Researcher: The target is a BACON domain-containing protein from Parabacteroides, possibly just one domain of it: MKKLHIFLIVLPLLLSPACHKVDYTTVGSFKFEKEVINLDSRQQEVEVKANRDHWQMAVGDENGNRVEGDTINMKWYTLIKKDKGASLLIKVSSNNGEERSFAIGFRSSDLYIGMIVNQKGIE

The starting design is a 63-residue minibinder: QSLLIKEMKKRIIEQMKEAAKLFFSDDDDDDDSEEKPKEAIKIFESLAEAMKKVNKLEEALAQ

Predicted complex (target, then binder):
């Protein structure tokens, strides 16, 4: 019984490892030197450098409203964008009470980060 | 240094990113709602309280 051998199917040169949809994860990042700032109870200022100079910041006020700007003045802290956004200056008043804290939201393009600032009180 | 403390801080910071996304999510086609920023503020407050507790635990373990 003779058998058919190989069908030589010359497939077309249609070898397309065609360009897939490429998942472009942005190589750039958005970060500050620290995401958690721990301060003692004294009045003081801290400057924190960012790896970008184009970002927005916001905090919540006592009524749950978003407060934005390049300078944000709150009851016991002030936030100032410095050096055209290369850094953030955080000012806090003296804390004669219990430990207190606040959070800051940041956006740069489609990148988001948060920061927490804690200040000790009088022990 | 406790690896648990570092992991707790890392998780709080990661959740801060999600809260920040919510905080600024007024960029959708019909979404100027104040509800998302207000929810984000509540989350931020909760995460700040959590970080205070983690710091307190860290200090206690260092004694």

Where does it sit?

Modeller: Its two helices lie across the target's strands, covering A58, A103, G105 and Y112 through I116, with N38, R66 and E99 around the edge. All structures and binding effects here come from computation, not experiment. Each candidate is compared with the reference, the best design so far.

Researcher: In the binder's first helix, I13 touches target E35 and V36, K21 touches Y112, and F23 contacts A58, V59, R66 and G105. What do I13M, K21L and F23W do?

Modeller: The candidate scores below the reference. M13 adds I116, W23 adds G60 and L21 stays on Y112, so broader contact need not mean a better fit.

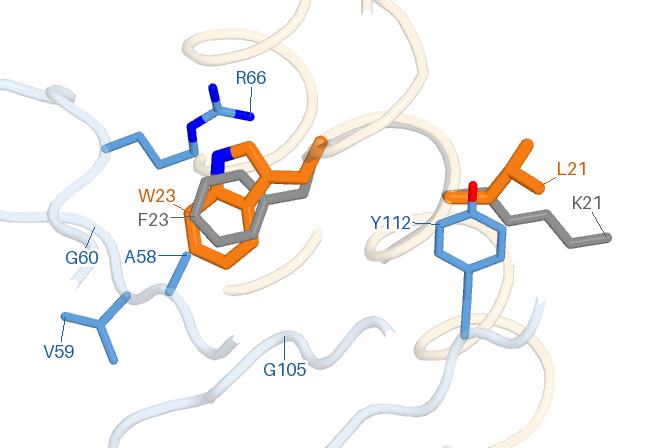
F23W and K21L near target A58, R66 and Y112, with old side chains gray, new ones orange and target residues blue. Here and below, any dashes link polar atoms that lie close in one sampled model; the text goes by what most predictions agree on, which may be fewer bonds.

Researcher: And I13M with K38P and M51F? In the second helix, K38 touches target G64, and M51 touches V36 and I116.

Modeller: Predicted binding is weaker. M13 again reaches I116 and F51 keeps the same partners, but P38 loses steady contact. Proline may also disturb the helix.

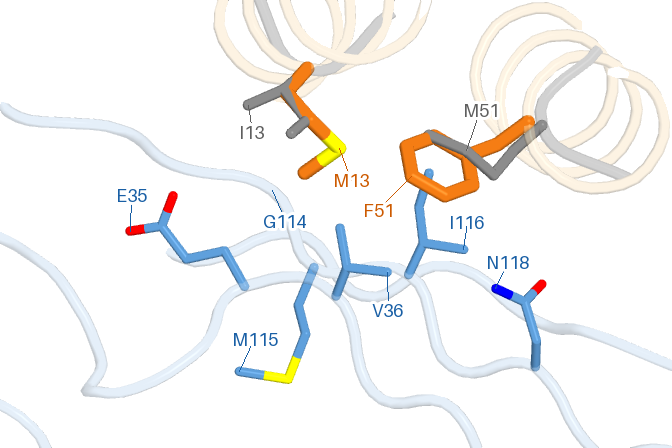
I13M and M51F beside target E35, V36 and I116.

Researcher: Binder N55 hydrogen-bonds to target N38. What about N55D alone?

Modeller: The modelled interaction gets weaker. The bond disappears and the binder shifts. Aspartate's side chain cannot donate a hydrogen bond, and its charge may be unwelcome near target E99.

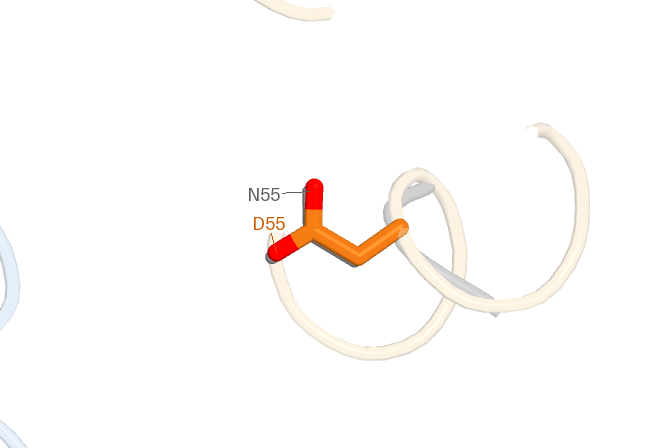
N55D, with no target residue close enough to be drawn.

Researcher: Next come K38R, F44Y and N55K. K38 meets target G64, F44 lies on A103 and G105, and N55 bonds to N38.

Modeller: This scores far below the reference. R38 bonds to the N63 backbone, but Y44 trades G105 for G114, and K55 merely touches N38. The binder moves and loses its salt bridges to target R66 and K120, which may contribute.

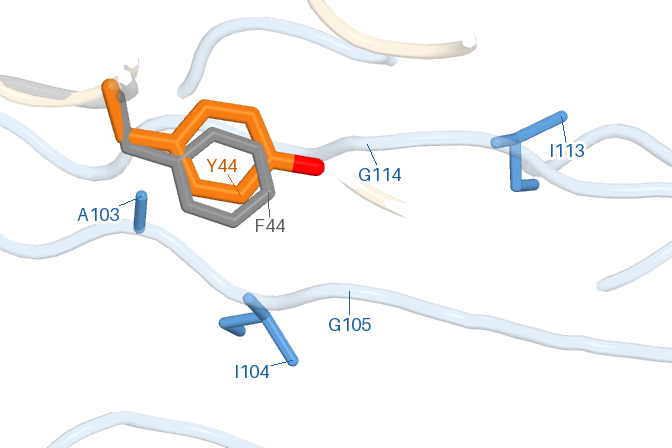
F44Y near target A103, G105 and G114.

Researcher: How about M16V, A20I and K52Q? M16 covers target G114, M115 and I116, A20 touches Y112, and K52 touches E99.

Modeller: Predicted binding is much weaker. V16 loses M115, I20 adds G105 and G114, and Q52 bonds to S101. Valine and isoleucine branch close to the backbone, which may fit poorly where the helix lies against the sheet.

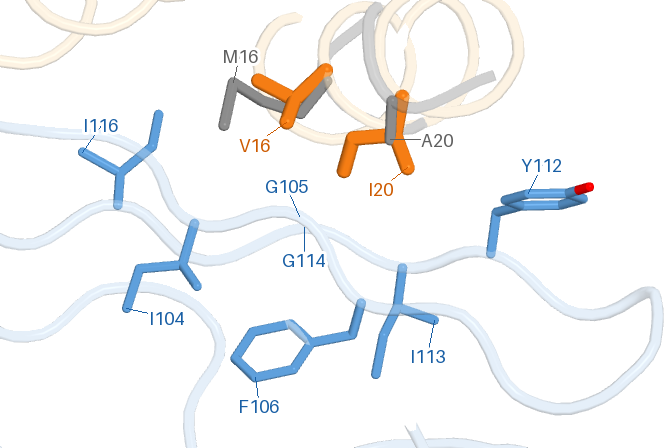
A20I and M16V against target G105, Y112, G114 and I116.

Researcher: Take M16F, K21R and L47V. M16 spans target G114 to I116, K21 meets Y112, and L47 grazes I116.

Modeller: The modelled interaction gets much weaker. F16 adds A103, R21 keeps Y112 and V47 settles on I116, but binder D26 loses its salt bridge to R66. The rigid ring could be nudging the helix.

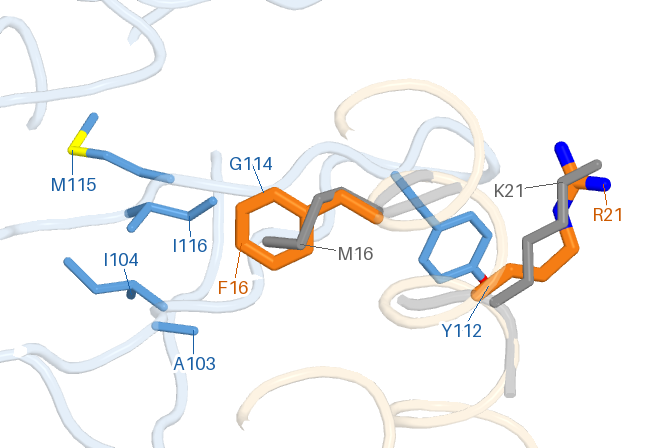
M16F and K21R near target A103, Y112 and I116.

Researcher: What of K17W, A20L and P37D? K17 rests on target I113, A20 on Y112, and P37 just brushes R66.

Modeller: They score below the reference. D37 forms a salt bridge with R66 and L20 adds G105 and I113, but W17 only skims Y112. The binder shifts and K21 leaves Y112, perhaps because of the added bulk.

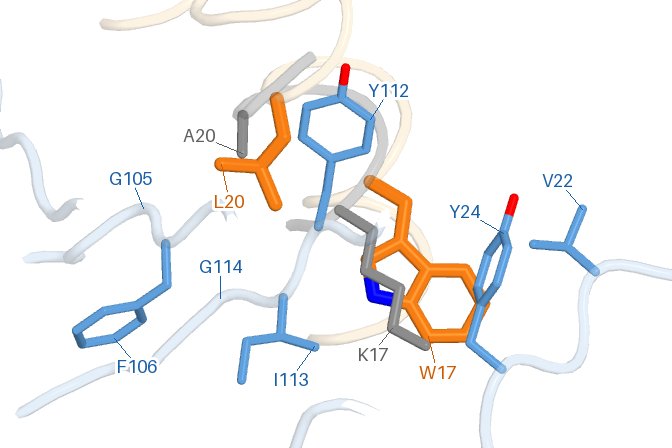
A20L and K17W near target G105, Y112 and I113.

Researcher: Then M16Y, K21N and I41M? The old residues contact target G114 to I116, Y112, and the G60, G64 and N65 patch, respectively.

Modeller: Predicted binding is far weaker. No reliable arrangement of the complex emerges, so contacts cannot explain the result.

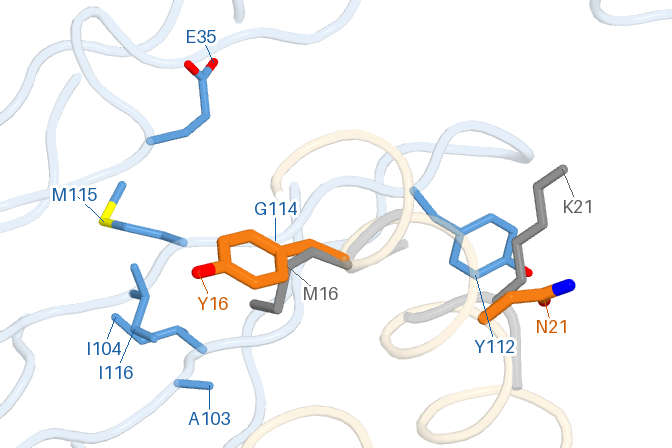
M16Y and K21N with target Y112, G114 and I116.

Researcher: F23 contacts target A58, V59, R66 and G105, and its backbone bonds to R66. What does F23L do?

Modeller: The modelled interaction gets stronger, and this becomes the reference. L23 keeps A58, R66 and the backbone bond while releasing V59 and G105. Elsewhere, binder M16 reaches A103, D27 pairs with R66, and K38 bonds to the N63 backbone. The smaller side chain may let both helices seat better.

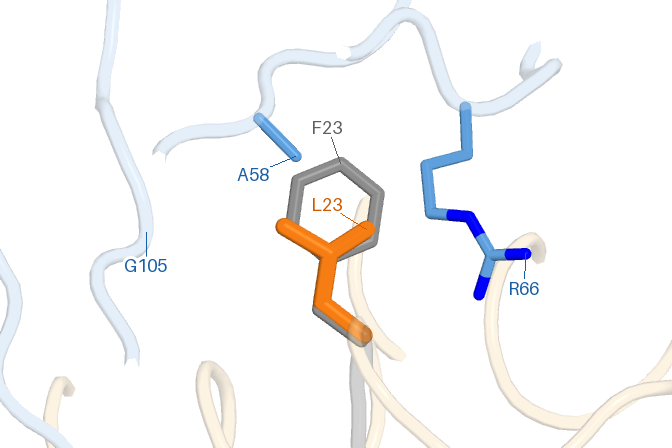
F23L beside target A58, R66 and G105.

Researcher: With L23 in place, consider S2L, A20S and K52R. S2 has no steady contact, A20 grazes target G105, F106, Y112 and I113, and K52 touches E99.

Modeller: The candidate scores level with the reference, which stays. L2 remains free, S20 bonds to the F106 and I113 backbones, and R52 bonds to S101. Losing the salt bridge from D27 to R66 may offset these gains.

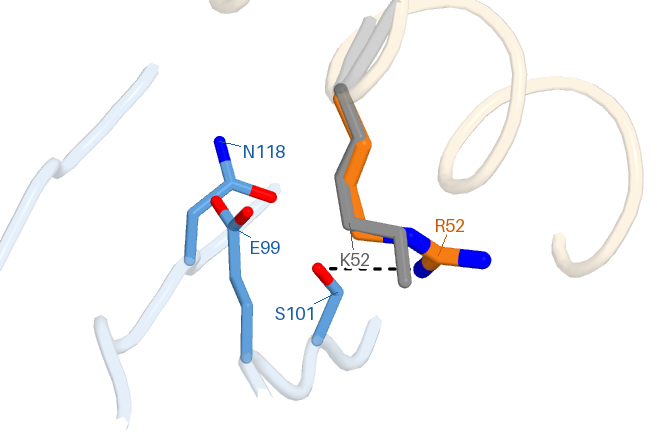
K52R near target E99, S101 and N118.

Researcher: And M16A, A20S and N55Q? M16 covers target A103 and G114 to I116, A20 skims the sheet, and N55 bonds to N38.

Modeller: Predicted binding is about the same, so nothing carries forward. A16 retains only G114, S20 bonds to the I113 backbone, and Q55 keeps the N38 bond. Binder I13 now reaches I116, possibly compensating for the lost methionine.

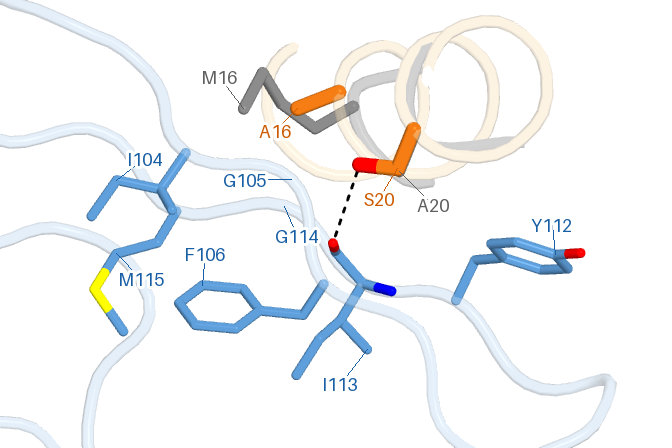
A20S and M16A over target Y112, I113 and G114.

Researcher: K38 now bonds to target N63 and N65, while L47 grazes I116 and E59 grazes K120. What happens with K38Q, L47W and E59D?

Modeller: The modelled interaction gets far weaker. D59 pairs with K120, but W47 hardly meets I116, and Q38 only touches G64. The lost loop bonds may matter, as may binder M16 leaving M115.

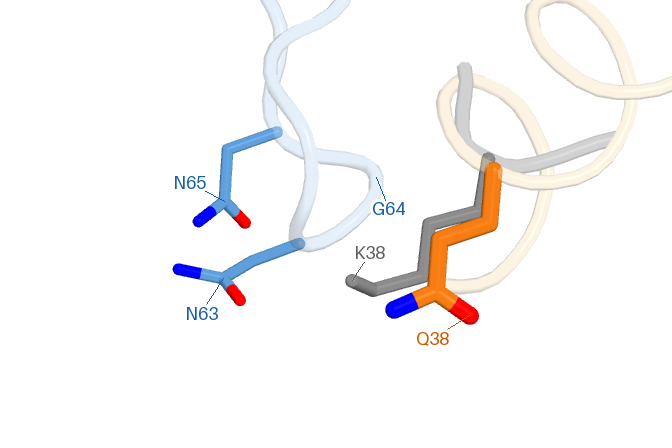
K38Q beside target N63, G64 and N65.

Researcher: What about I13M, A20S and N55Q? I13 touches target E35 and V36, A20 skims the sheet, and N55 bonds to N38.

Modeller: This scores above the reference and replaces it, carrying all three edits forward. M13 extends to I116, S20 bonds to the I113 backbone, and Q55 holds N38. Extra nonpolar packing and a backbone hydrogen bond plausibly help, but each edit has also appeared without a gain, so none earns sole credit.

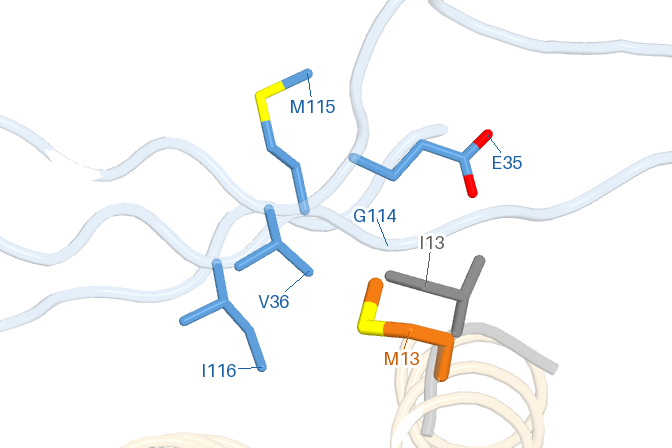
I13M near target E35, V36 and I116.

Researcher: From there, M13Y, M16D and A48F? M13 touches target E35, V36 and I116, M16 covers A103 and G114 to I116, and A48 brushes S101 and I116.

Modeller: Predicted binding is much weaker. F48 spreads over S101 to A103 and I116, but Y13 keeps only E35. D16 bonds to the M115 backbone, yet placing a charge on this nonpolar patch is probably costly.

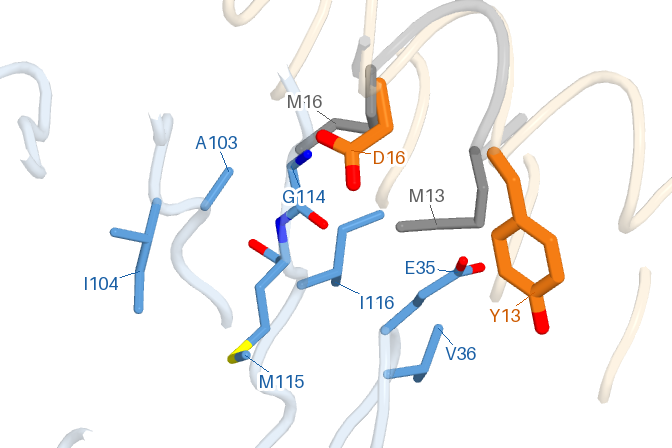
M16D and M13Y near target E35, V36, M115 and I116.

Researcher: How do Q1S, S20P and F44M fare? Q1 has no steady partner, S20 bonds to target I113, and F44 covers A103 to G105.

Modeller: The modelled interaction is essentially unchanged, and the reference stays. S1 is free, P20 swaps the bond for contact with G105 and Y112, and M44 keeps A103 and I104. Compactness at position 20 may matter more than the bond.

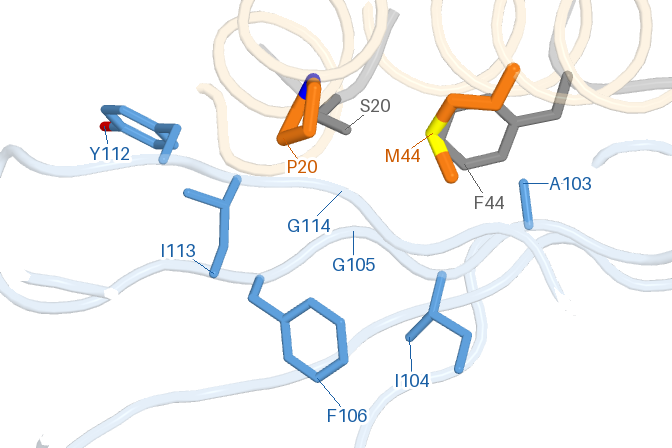
S20P and F44M over target A103, G105 and Y112.

Researcher: What about M16F by itself, where methionine covers target A103 and G114 to I116?

Modeller: It scores below the reference. F16 loses M115, and binder M13 loses I116. The ring seems to fit less well than a flexible chain and to displace its neighbour.

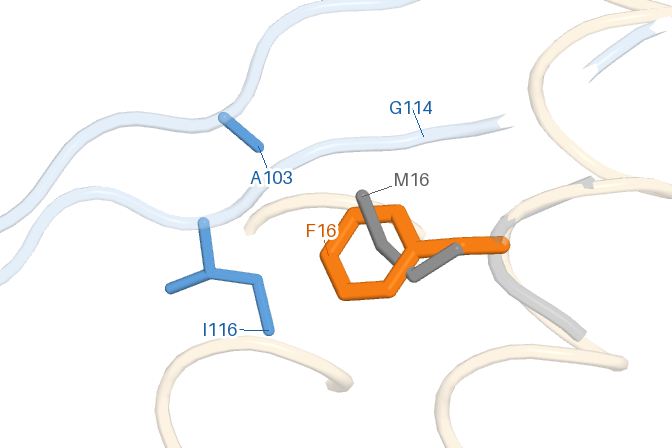
M16F against target A103, G114 and I116.

Researcher: And M16L, A48V and Q55R? M16 covers that same patch, A48 brushes target S101 and I116, and Q55 bonds to N38.

Modeller: Predicted binding holds roughly steady, so the reference remains. L16 keeps G114 to I116, V48 contacts S101 to A103, and R55 trades N38 for an E99 salt bridge and an N118 bond. Gains and losses may cancel.

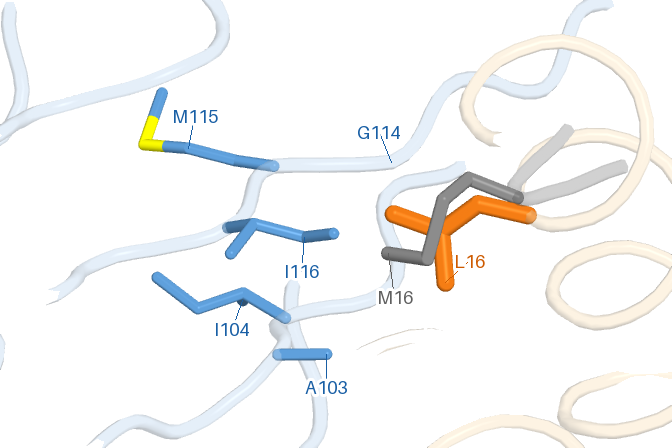
M16L near target A103, M115 and I116.

Researcher: Binder K17 rests on target Y112. What does K17R do?

Modeller: The two score about equally. R17 keeps Y112 and adds I113, so either long, positive side chain appears to serve.

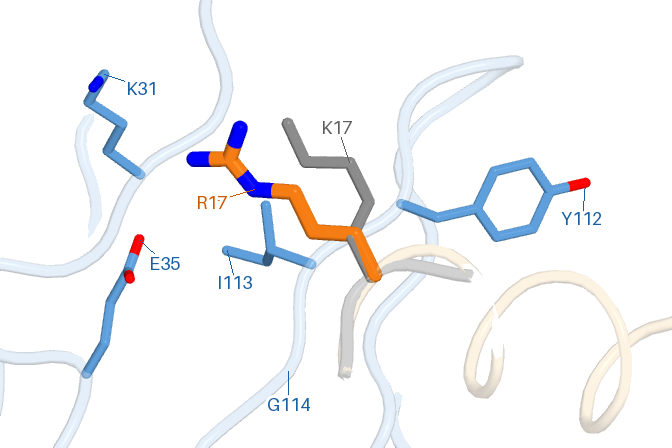
K17R beside target Y112 and I113.

Researcher: Which design is best overall, and what does this target want?

Modeller: The best carries I13M, A20S, F23L and N55Q, and scores far above the start, with a confidently predicted interface: QSLLIKEMKKRIMEQMKEASKLLFSDDDDDDDSEEKPKEAIKIFESLAEAMKKVQKLEEALAQ

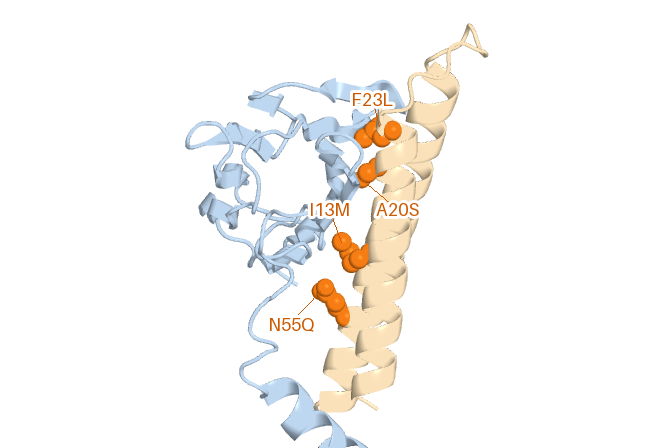
The final complex, with the target pale blue, the binder pale orange and the changed side chains as orange spheres.

Modeller: The predictions favor flexible nonpolar side chains at binder 13 and 16, around target I116, a compact residue at 20 against the sheet, and leucine over phenylalanine at 23, beside A58 and R66. Nonpolar F24, I41, F44 and M51 complete the core, though no single edit tests them. At the rim, the favored design has K17 and K21 on target Y112, K38 bonding to N63 and N65, and a hydrogen-bond donor at 55.

The clearest edits to avoid are phenylalanine at 16 and aspartate at 55, each predicted to weaken binding alone. Valine, tyrosine or aspartate at 16, bulk at 20 and replacements for K38 also look unfavorable, but appear only alongside other edits.